Engineer: The target is a thioesterase domain-containing protein from Ostreococcus, or possibly one domain of it: MSHEHVVVVRFSETDGQGVVFNGSYPVYADCAFDAWLERAMGKDWAWTCGRSVAVAASSKWNFKKSAKFLDRVRIACRVPRWGTTSFDVEYVGTVDGGACFDGLVTYVSVDAETRRPTPVPRDLKEALSATRSKM

The starting design is a minibinder of 67 residues: SELVVKIEYEVDGEIRRIQMIEKNEDITFQEAREDLLLYIKRNYPKDYEKIMEDGKYSLEIERRPAN

Backbone model:
Amino acid sequence: MSHEHVVVVRFSETDGQGVVFNGSYPVYADCAFDAWLERAMGKDWAWTCGRSVAVAASSKWNFKKSAKFLDRVRIACRVPRWGTTSFDVEYVGTVDGGACFDGLVTYVSVDAETRRPTPVPRDLKEALSATRSKM
Amino acid sequence: SELVVKIEYEVDGEIRRIQMIEKNEDITFQEAREDLLLYIKRNYPKDYEKIMEDGKYSLEIERRPAN
């Protein structure tokens, strides 16, 4: 199961020369993941009873080629690994078919109140693992 | 907990690696990345200029228990 998201680069995401700050790419990836969750689980996913929240335990980013103002950054997301209390999200960003960045974020599912690790919610795993032929 | 922030980049055909440990438990991943890049800007300004010019480098953050 994968997801594609497109970000059109806005000027505020760039330096004074219109080149994207590399710190913007993780934010684009977060937006792509949030859009995936909304598509897969509905518009209330962030407001559903928050027994578990996903927090980043690690991330690794490779920045390859800078995007510019008004470029369309295509971000492909997938979950290459499901653990009991953790999972990985892989991001591949491209501009005009050329490599822009890639990233891997490990999320830990934690209880929103105690902050202790909890099992990845079944409905989250099913939603991001499902193949949806009619969606 | 603490964040271990690592960067790897190439300058003049040589791979360089720099690591920073952030012991502030409230620091975000974004802030930790910015701190490492600022450290490089201040201490290795020619490396910083090269990294920003070609935009090619890798960056890794891991949260680990403090000890």
């Amino acid at each position: 199961m994968s997801h594609e998201h497109v970000v059109v680069v806005r000027f505020s995401e760039t330096d004074g020369q219109g080149v994207v700050f590399n710190g913007s790419y993780p934010v684009y990836a977060d937006c792509a993941f949030d859009a995936w969750l909304e598509r897969a689980m509905g518009k209330d996913w962030a407001w559903t009873c928050g027994r578990s929240v996903a927090v980043a335990a690690s991330s690794k980013w490779n920045f390859k080629k800078s995007a510019k103002f008004l470029d369309r950054v295509r971000i492909a997301c997938r979950v290459p690994r499901w653990g009991t209390t953790s999972f990985d999200v892989e991001y591949v960003g491209t501009v005009d078919g050329g490599a822009c960045f890639d990233g891997l974020v490990t999320y830990v599912s934690v209880d929103a109140e105690t902050r202790r690790p909890t099992p990845v919610p079944r409905d989250l795993k099913e939603a991001l693992s499902a193949t949806r032929s009619k969606m | 907990s603490e964040l271990v922030v690592k960067i790897e980049y190439e300058v003049d055909g040589e791979i360089r690696r720099i690591q920073m440990i952030e012991k502030n438990e409230d620091i975000t991943f974004q802030e930790a990345r910015e701190d490492l890049l600022l450290y490089i800007k201040r201490n290795y300004p020619k490396d910083y200029e090269k990294i920003m010019e070609d935009g090619k480098y890798s960056l890794e953050i891991e949260r680990r228990p403090a000890n």

Where do they meet?

Analyst: Every structure and effect I describe is computed by a prediction model, not measured. The site is a target strand running from Ala56 to Phe63, the loop residue Lys64, and a neighbouring helical patch containing Asn22, Gly23 and Pro26. The binder's third strand pairs with the target strand through backbone hydrogen bonds, while its first helix lies against that strand and the helical patch.

Engineer: Each mutant is built on the best design so far, the incumbent, and compared with it. What does Arg63Leu do in the binder?

Analyst: Arg63, on the third strand, rests against target Ala57 and shares a backbone hydrogen bond with it. The mutation is predicted to be tolerated, with no real change, so the starting design remains the incumbent. Leucine keeps both contacts, which suggests that arginine's charge matters little here.

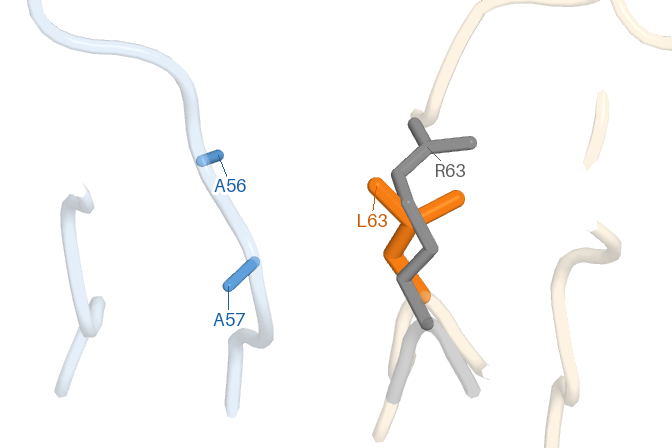
Arg63Leu beside target Ala56 and Ala57, with the old side chain in gray, the new one in orange and target residues in blue. Each close-up shows one of several predicted models, with close polar atoms joined by dashes; the text counts only contacts that most of the models share.

Engineer: What about Leu59Ile, on the same strand?

Analyst: Leu59 pairs its backbone with target Trp61 and leans on target Phe63. Isoleucine is predicted to be strongly advantageous, and this mutant becomes the incumbent. Both contacts persist, and binder Arg33 now reaches target Trp61. Isoleucine branches at the beta carbon, which suits a strand, so it may steady the pairing while leaving room for Arg33.

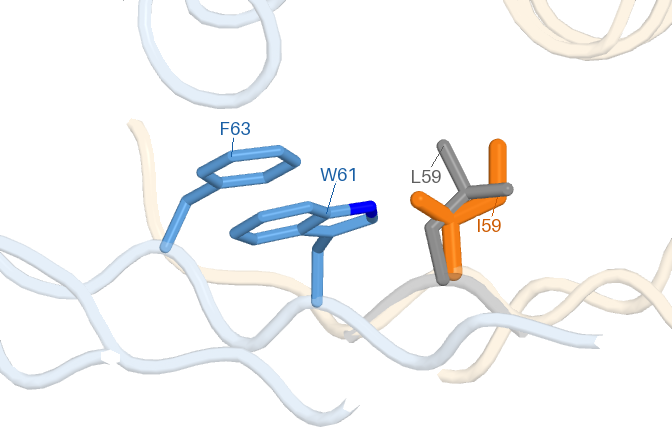
Leu59Ile with target Trp61 and Phe63.

Engineer: And Gln30Leu, in the binder's first helix?

Analyst: Gln30 sits against target Gly23 and hydrogen-bonds to its backbone. The change is predicted to be severely damaging, and the mutant has no reliable placement on the target. Glycine leaves its backbone accessible to a polar partner, and leucine cannot supply that bond, which may explain the loss.

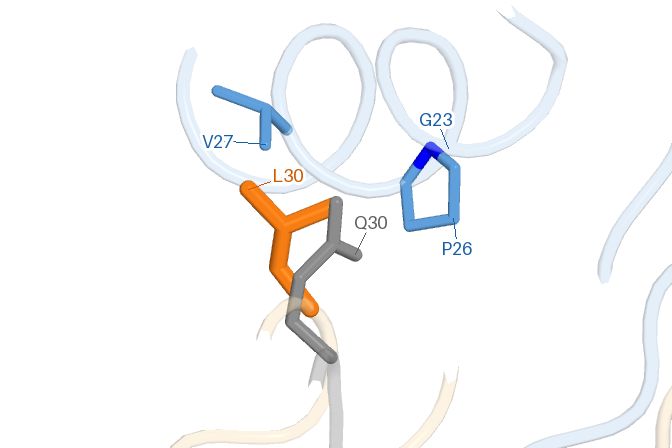
Gln30Leu near target Gly23, Pro26 and Val27.

Engineer: Suppose the binder takes Ile59Arg.

Analyst: Ile59 has the backbone bond to target Trp61 and the contact with target Phe63. Arginine there is predicted to be very damaging. No convincing complex emerges, probably because a long, charged side chain fits poorly in this hydrophobic spot.

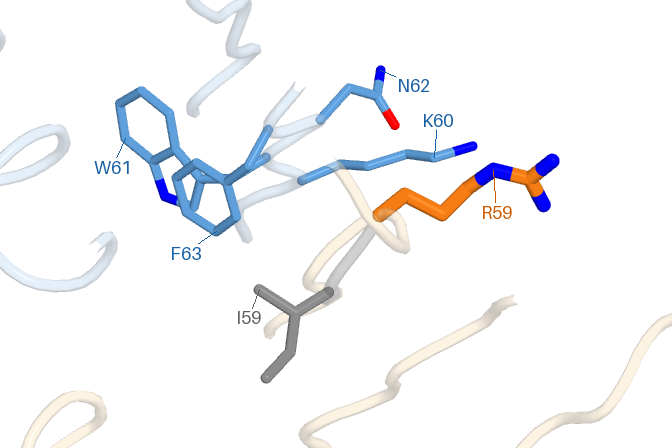
Ile59Arg laid onto the earlier design's pose, beside target Lys60, Trp61, Asn62 and Phe63.

Engineer: How does Arg33Gln fare?

Analyst: Arg33 extends from the binder's first helix to target Pro26 and Trp61. This mutation is predicted to be heavily damaging. Glutamine only grazes target Asn22, Gly23, Trp61 and Phe63. Arginine's length and flat, charged tip suit contact with rings, and the shorter, neutral side chain seems unable to replace them.

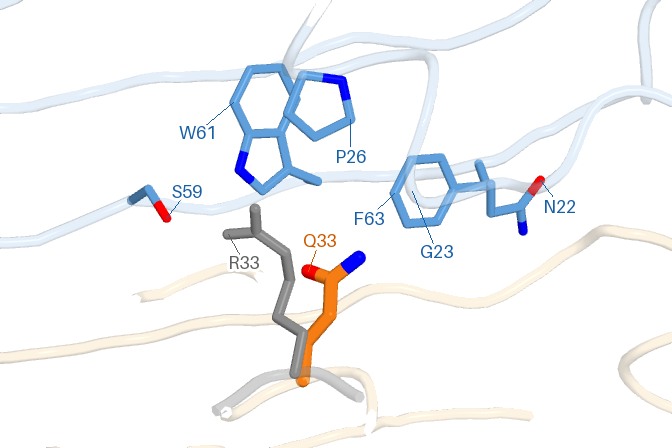
Arg33Gln among target Asn22, Gly23, Pro26, Ser59, Trp61 and Phe63.

Engineer: What if Ile59Trp, Glu60Ala and Ile61Val come together?

Analyst: All three are on the binder's pairing strand. Ile59 meets target Trp61 and Phe63, Glu60 lies against target Lys60, and Ile61 bonds to target Ser59 through the backbone. The combination is predicted to be severely damaging, and its docking is uncertain. Tryptophan may crowd the interface, and alanine gives up a possible charge attraction, but this mutant cannot tell us which mutation is responsible.

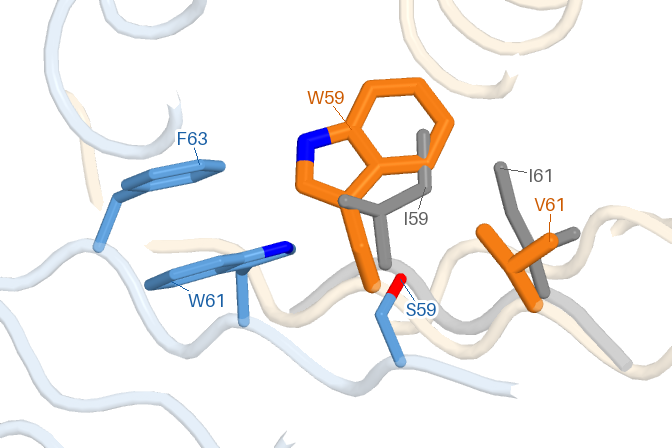
Ile59Trp and Ile61Val laid onto the earlier design's pose, with target Ser59, Trp61 and Phe63.

Engineer: Take Gln30Leu, Arg33Lys and Ile59Leu as a set.

Analyst: In the incumbent, Gln30 bonds to target Gly23, Arg33 covers target Pro26 and Trp61, and Ile59 meets target Trp61 and Phe63. The set is predicted to be highly damaging, with no dependable binding position. Leucine has already fared worse than the incumbent's residue at both 30 and 59, so we learn little about lysine at 33.

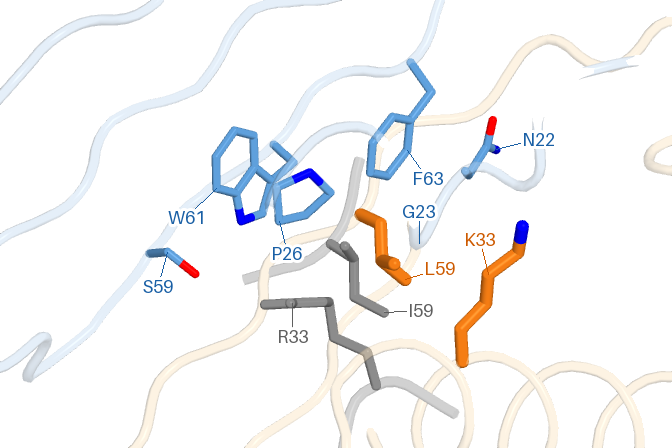
Ile59Leu and Arg33Lys among target Asn22, Gly23, Pro26, Ser59, Trp61 and Phe63.

Engineer: What does Ile59Phe do?

Analyst: It replaces the binder side chain that touches target Phe63, where the backbone pairs with target Trp61. Phenylalanine is predicted to be very damaging, and the complex is left poorly defined. Being hydrophobic is apparently not enough, since a rigid ring may need more space than this position offers.

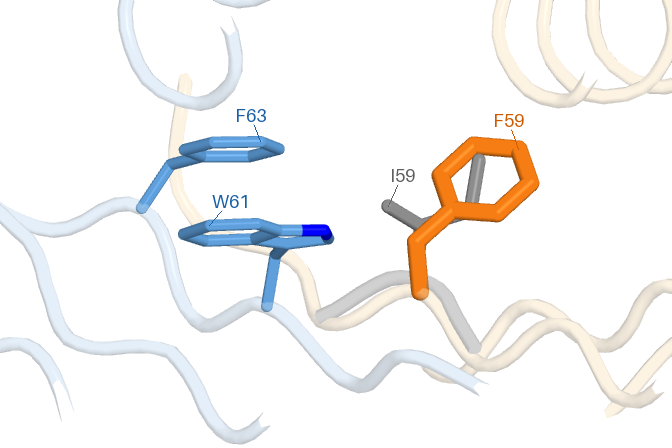
Ile59Phe beside target Trp61 and Phe63.

Engineer: Back on the binder's first helix, what about Phe29Gln?

Analyst: Phe29 spreads across target Ala56, Ala57, Ser58 and Ser59. Glutamine is predicted to be severely damaging, leaving the binder without a credible pose. Those small target residues offer a low surface that a broad ring can cover, and a flexible polar chain probably covers it poorly.

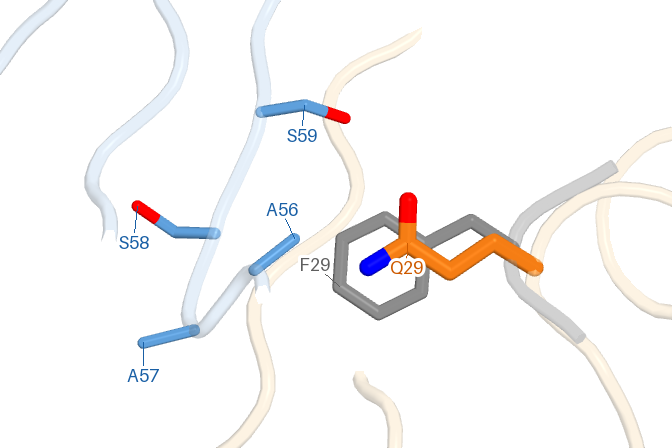
Phe29Gln laid onto the earlier design's pose, over target Ala56, Ala57, Ser58 and Ser59.

Engineer: And Phe29Asn?

Analyst: The same ring over target Ala56 to Ser59 is replaced, and this too is predicted to be severely damaging. The binder's placement is again unresolved. Asparagine is shorter than glutamine and also polar, which fits the idea that this patch needs nonpolar coverage.

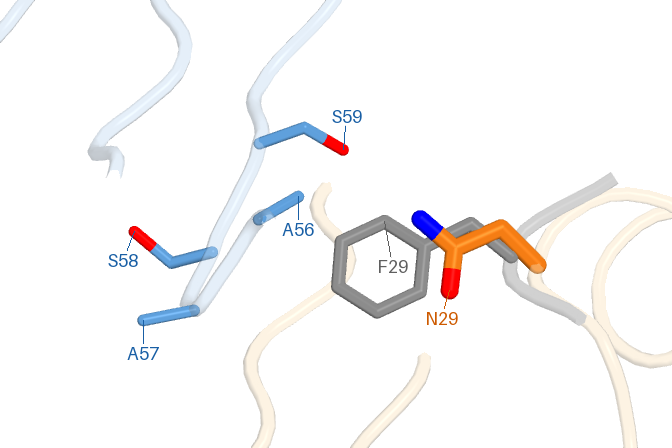
Phe29Asn laid onto the earlier design's pose, over target Ala56, Ala57, Ser58 and Ser59.

Engineer: What does Ile61Val do on its own?

Analyst: Binder Ile61 holds a backbone hydrogen bond with target Ser59. Valine is predicted to be advantageous, so it joins Ile59 in a new incumbent. The bond is unchanged, and the contacts do not explain the gain. Perhaps valine keeps the preference for a strand while fitting more easily with one carbon fewer.

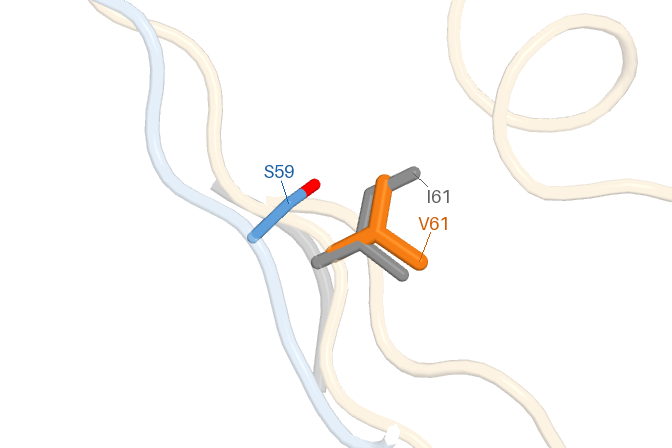
Ile61Val beside target Ser59.

Engineer: How about Ile21Val, Gln30Glu and Val61Ile together?

Analyst: Ile21, on the binder's second strand, has no lasting target contact. Gln30 bonds to the backbone of target Gly23, and Val61 pairs with target Ser59. Together the mutations are predicted to be damaging. Val21 stays off the target, Ile61 keeps the pairing, and Glu30 has no steady contact. Target Trp61 loses binder Arg33 and gains a side-chain contact from binder Ile59. Glutamate cannot donate a hydrogen bond as glutamine can, but the mutant also undoes the gain at 61, so I cannot single out Glu30.

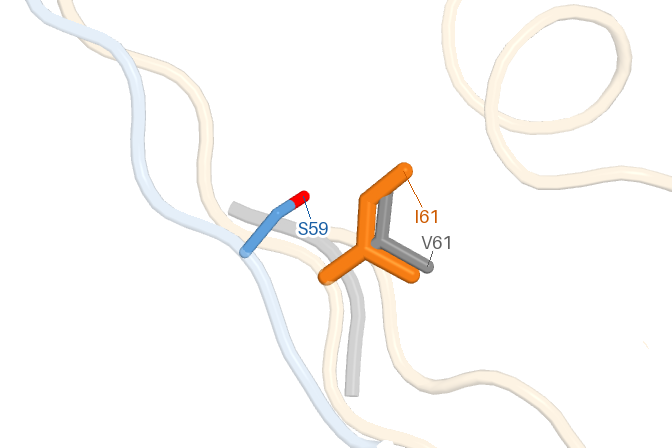
Val61Ile beside target Ser59.

Engineer: What happens with Asp54Gln?

Analyst: Asp54, in the binder's second helix, only brushes target Lys64. The mutation is predicted to be highly damaging, and no trustworthy pose remains. So faint a contact does not explain that. Aspartate might attract the lysine from a distance or help shape the binder's following loop, but both ideas are conjecture.

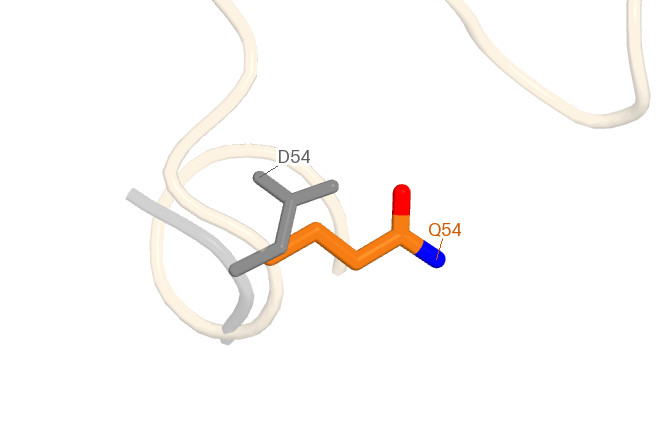
Asp54Gln laid onto the earlier design's pose, with no target residue close enough to be drawn.

Engineer: Consider Ile15Thr, Lys56Ile and Glu62Thr.

Analyst: Ile15, on the binder's second strand, has no steady contact with the target. Lys56, in a loop, lies against target Lys64, and Glu62, on the pairing strand, touches target Ser58. This trio is predicted to be advantageous, and all three are carried into the new incumbent. Thr15 stays off the target, Ile56 skims target Phe63 and Lys64, and Thr62 keeps the Ser58 contact. Binder Tyr57 loses its hydrogen bond to target Asn22. Separating two positive charges could help, as could threonine's preference for strands, but no mutation is isolated here.

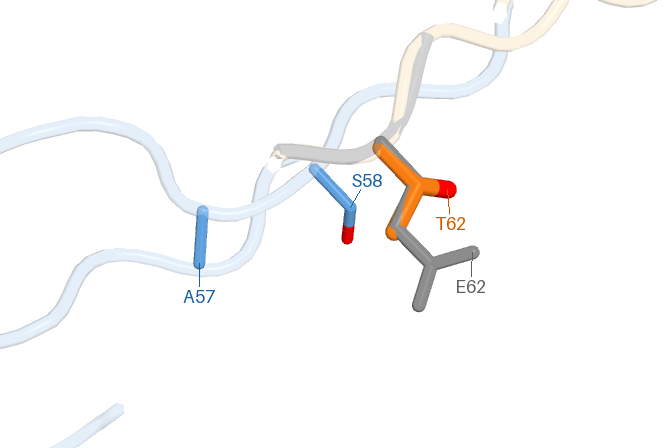
Glu62Thr beside target Ala57 and Ser58.

Engineer: What does Phe29Glu do to that incumbent?

Analyst: Binder Phe29 still covers target Ala56 to Ser59. Glutamate is predicted to be strongly damaging. It hydrogen-bonds to target Ser59, binder Tyr57 regains its bond to target Asn22, and binder Ile59 presses on target Trp61. However, the ring's broad contact is gone, binder Gln30 lets go of target Gly23, and binder Arg33 loses both target Trp61 and a hydrogen bond to target Ser59. The ring appears to seat the whole helix.

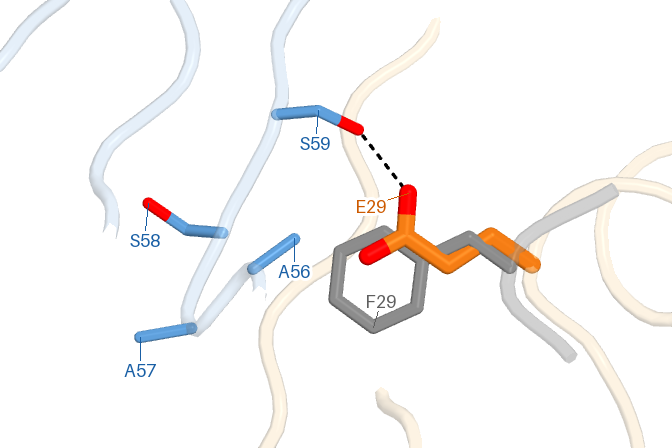
Phe29Glu over target Ala56, Ala57, Ser58 and Ser59.

Engineer: And Val61Asp?

Analyst: Binder Val61 pairs with target Ser59 through the backbone. Aspartate is predicted to be damaging. It keeps that pairing and adds hydrogen bonds to the serine's side chain and backbone, and binder Tyr57 bonds to target Asn22. Yet binder Phe29, Gln30 and Arg33 lose their contacts with target Ser59, Gly23 and Trp61, respectively. A charge here seems to unsettle the neighbouring helix, costing more than the new bonds return.

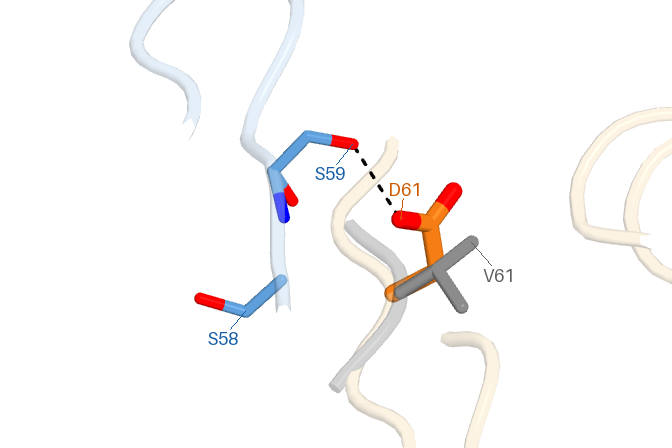
Val61Asp beside target Ser58 and Ser59.

Engineer: What about Ile59Trp by itself?

Analyst: Binder Ile59 still pairs with target Trp61 and touches target Phe63. Tryptophan is predicted to be very damaging. It keeps both contacts, and the bond from binder Tyr57 to target Asn22 returns, but binder Arg33 comes off target Trp61 and binder Arg63 stops resting on target Ala57. As with phenylalanine, excess bulk is the likely cause.

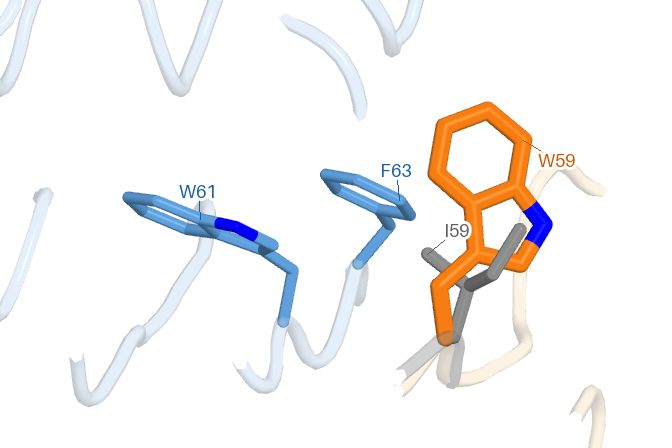
Ile59Trp beside target Trp61 and Phe63.

Engineer: Which design comes out best overall?

Analyst: The one carrying Ile15Thr, Lys56Ile, Leu59Ile, Ile61Val and Glu62Thr. It is predicted to be far better than the start, and its interface is modelled with confidence. Its sequence is: SELVVKIEYEVDGETRRIQMIEKNEDITFQEAREDLLLYIKRNYPKDYEKIMEDGIYSIEVTRRPAN

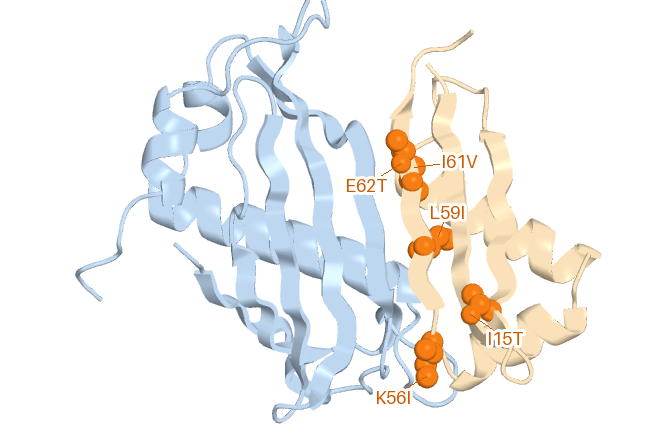
The final complex, with the target in pale blue, the binder in pale orange and side chains that differ from the start as orange spheres.

Engineer: So what does this target want from a binder?

Analyst: The predictions favor a strand whose positions 57, 59, 61 and 63 pair with the backbone of target Phe63, Trp61, Ser59 and Ala57. They prefer compact, beta-branched, nonpolar side chains in the middle, isoleucine at 59 and valine at 61, while 63 accepts arginine or leucine. On the binder's helix they favor phenylalanine at 29 to cover the small target residues, glutamine at 30 to bond with the backbone of target Gly23, and arginine at 33 to reach target Pro26 and Trp61. Binder Asp54 is worth keeping, though the reason is unclear, and Thr15, Ile56 and Thr62 are supported only as a group.

They disfavor polar side chains at binder position 29, leucine at 30, glutamine at 33, aromatic rings or arginine at 59, and aspartate at 61. Above all, they argue against gaining a hydrogen bond at the cost of the helix's close fit against the target.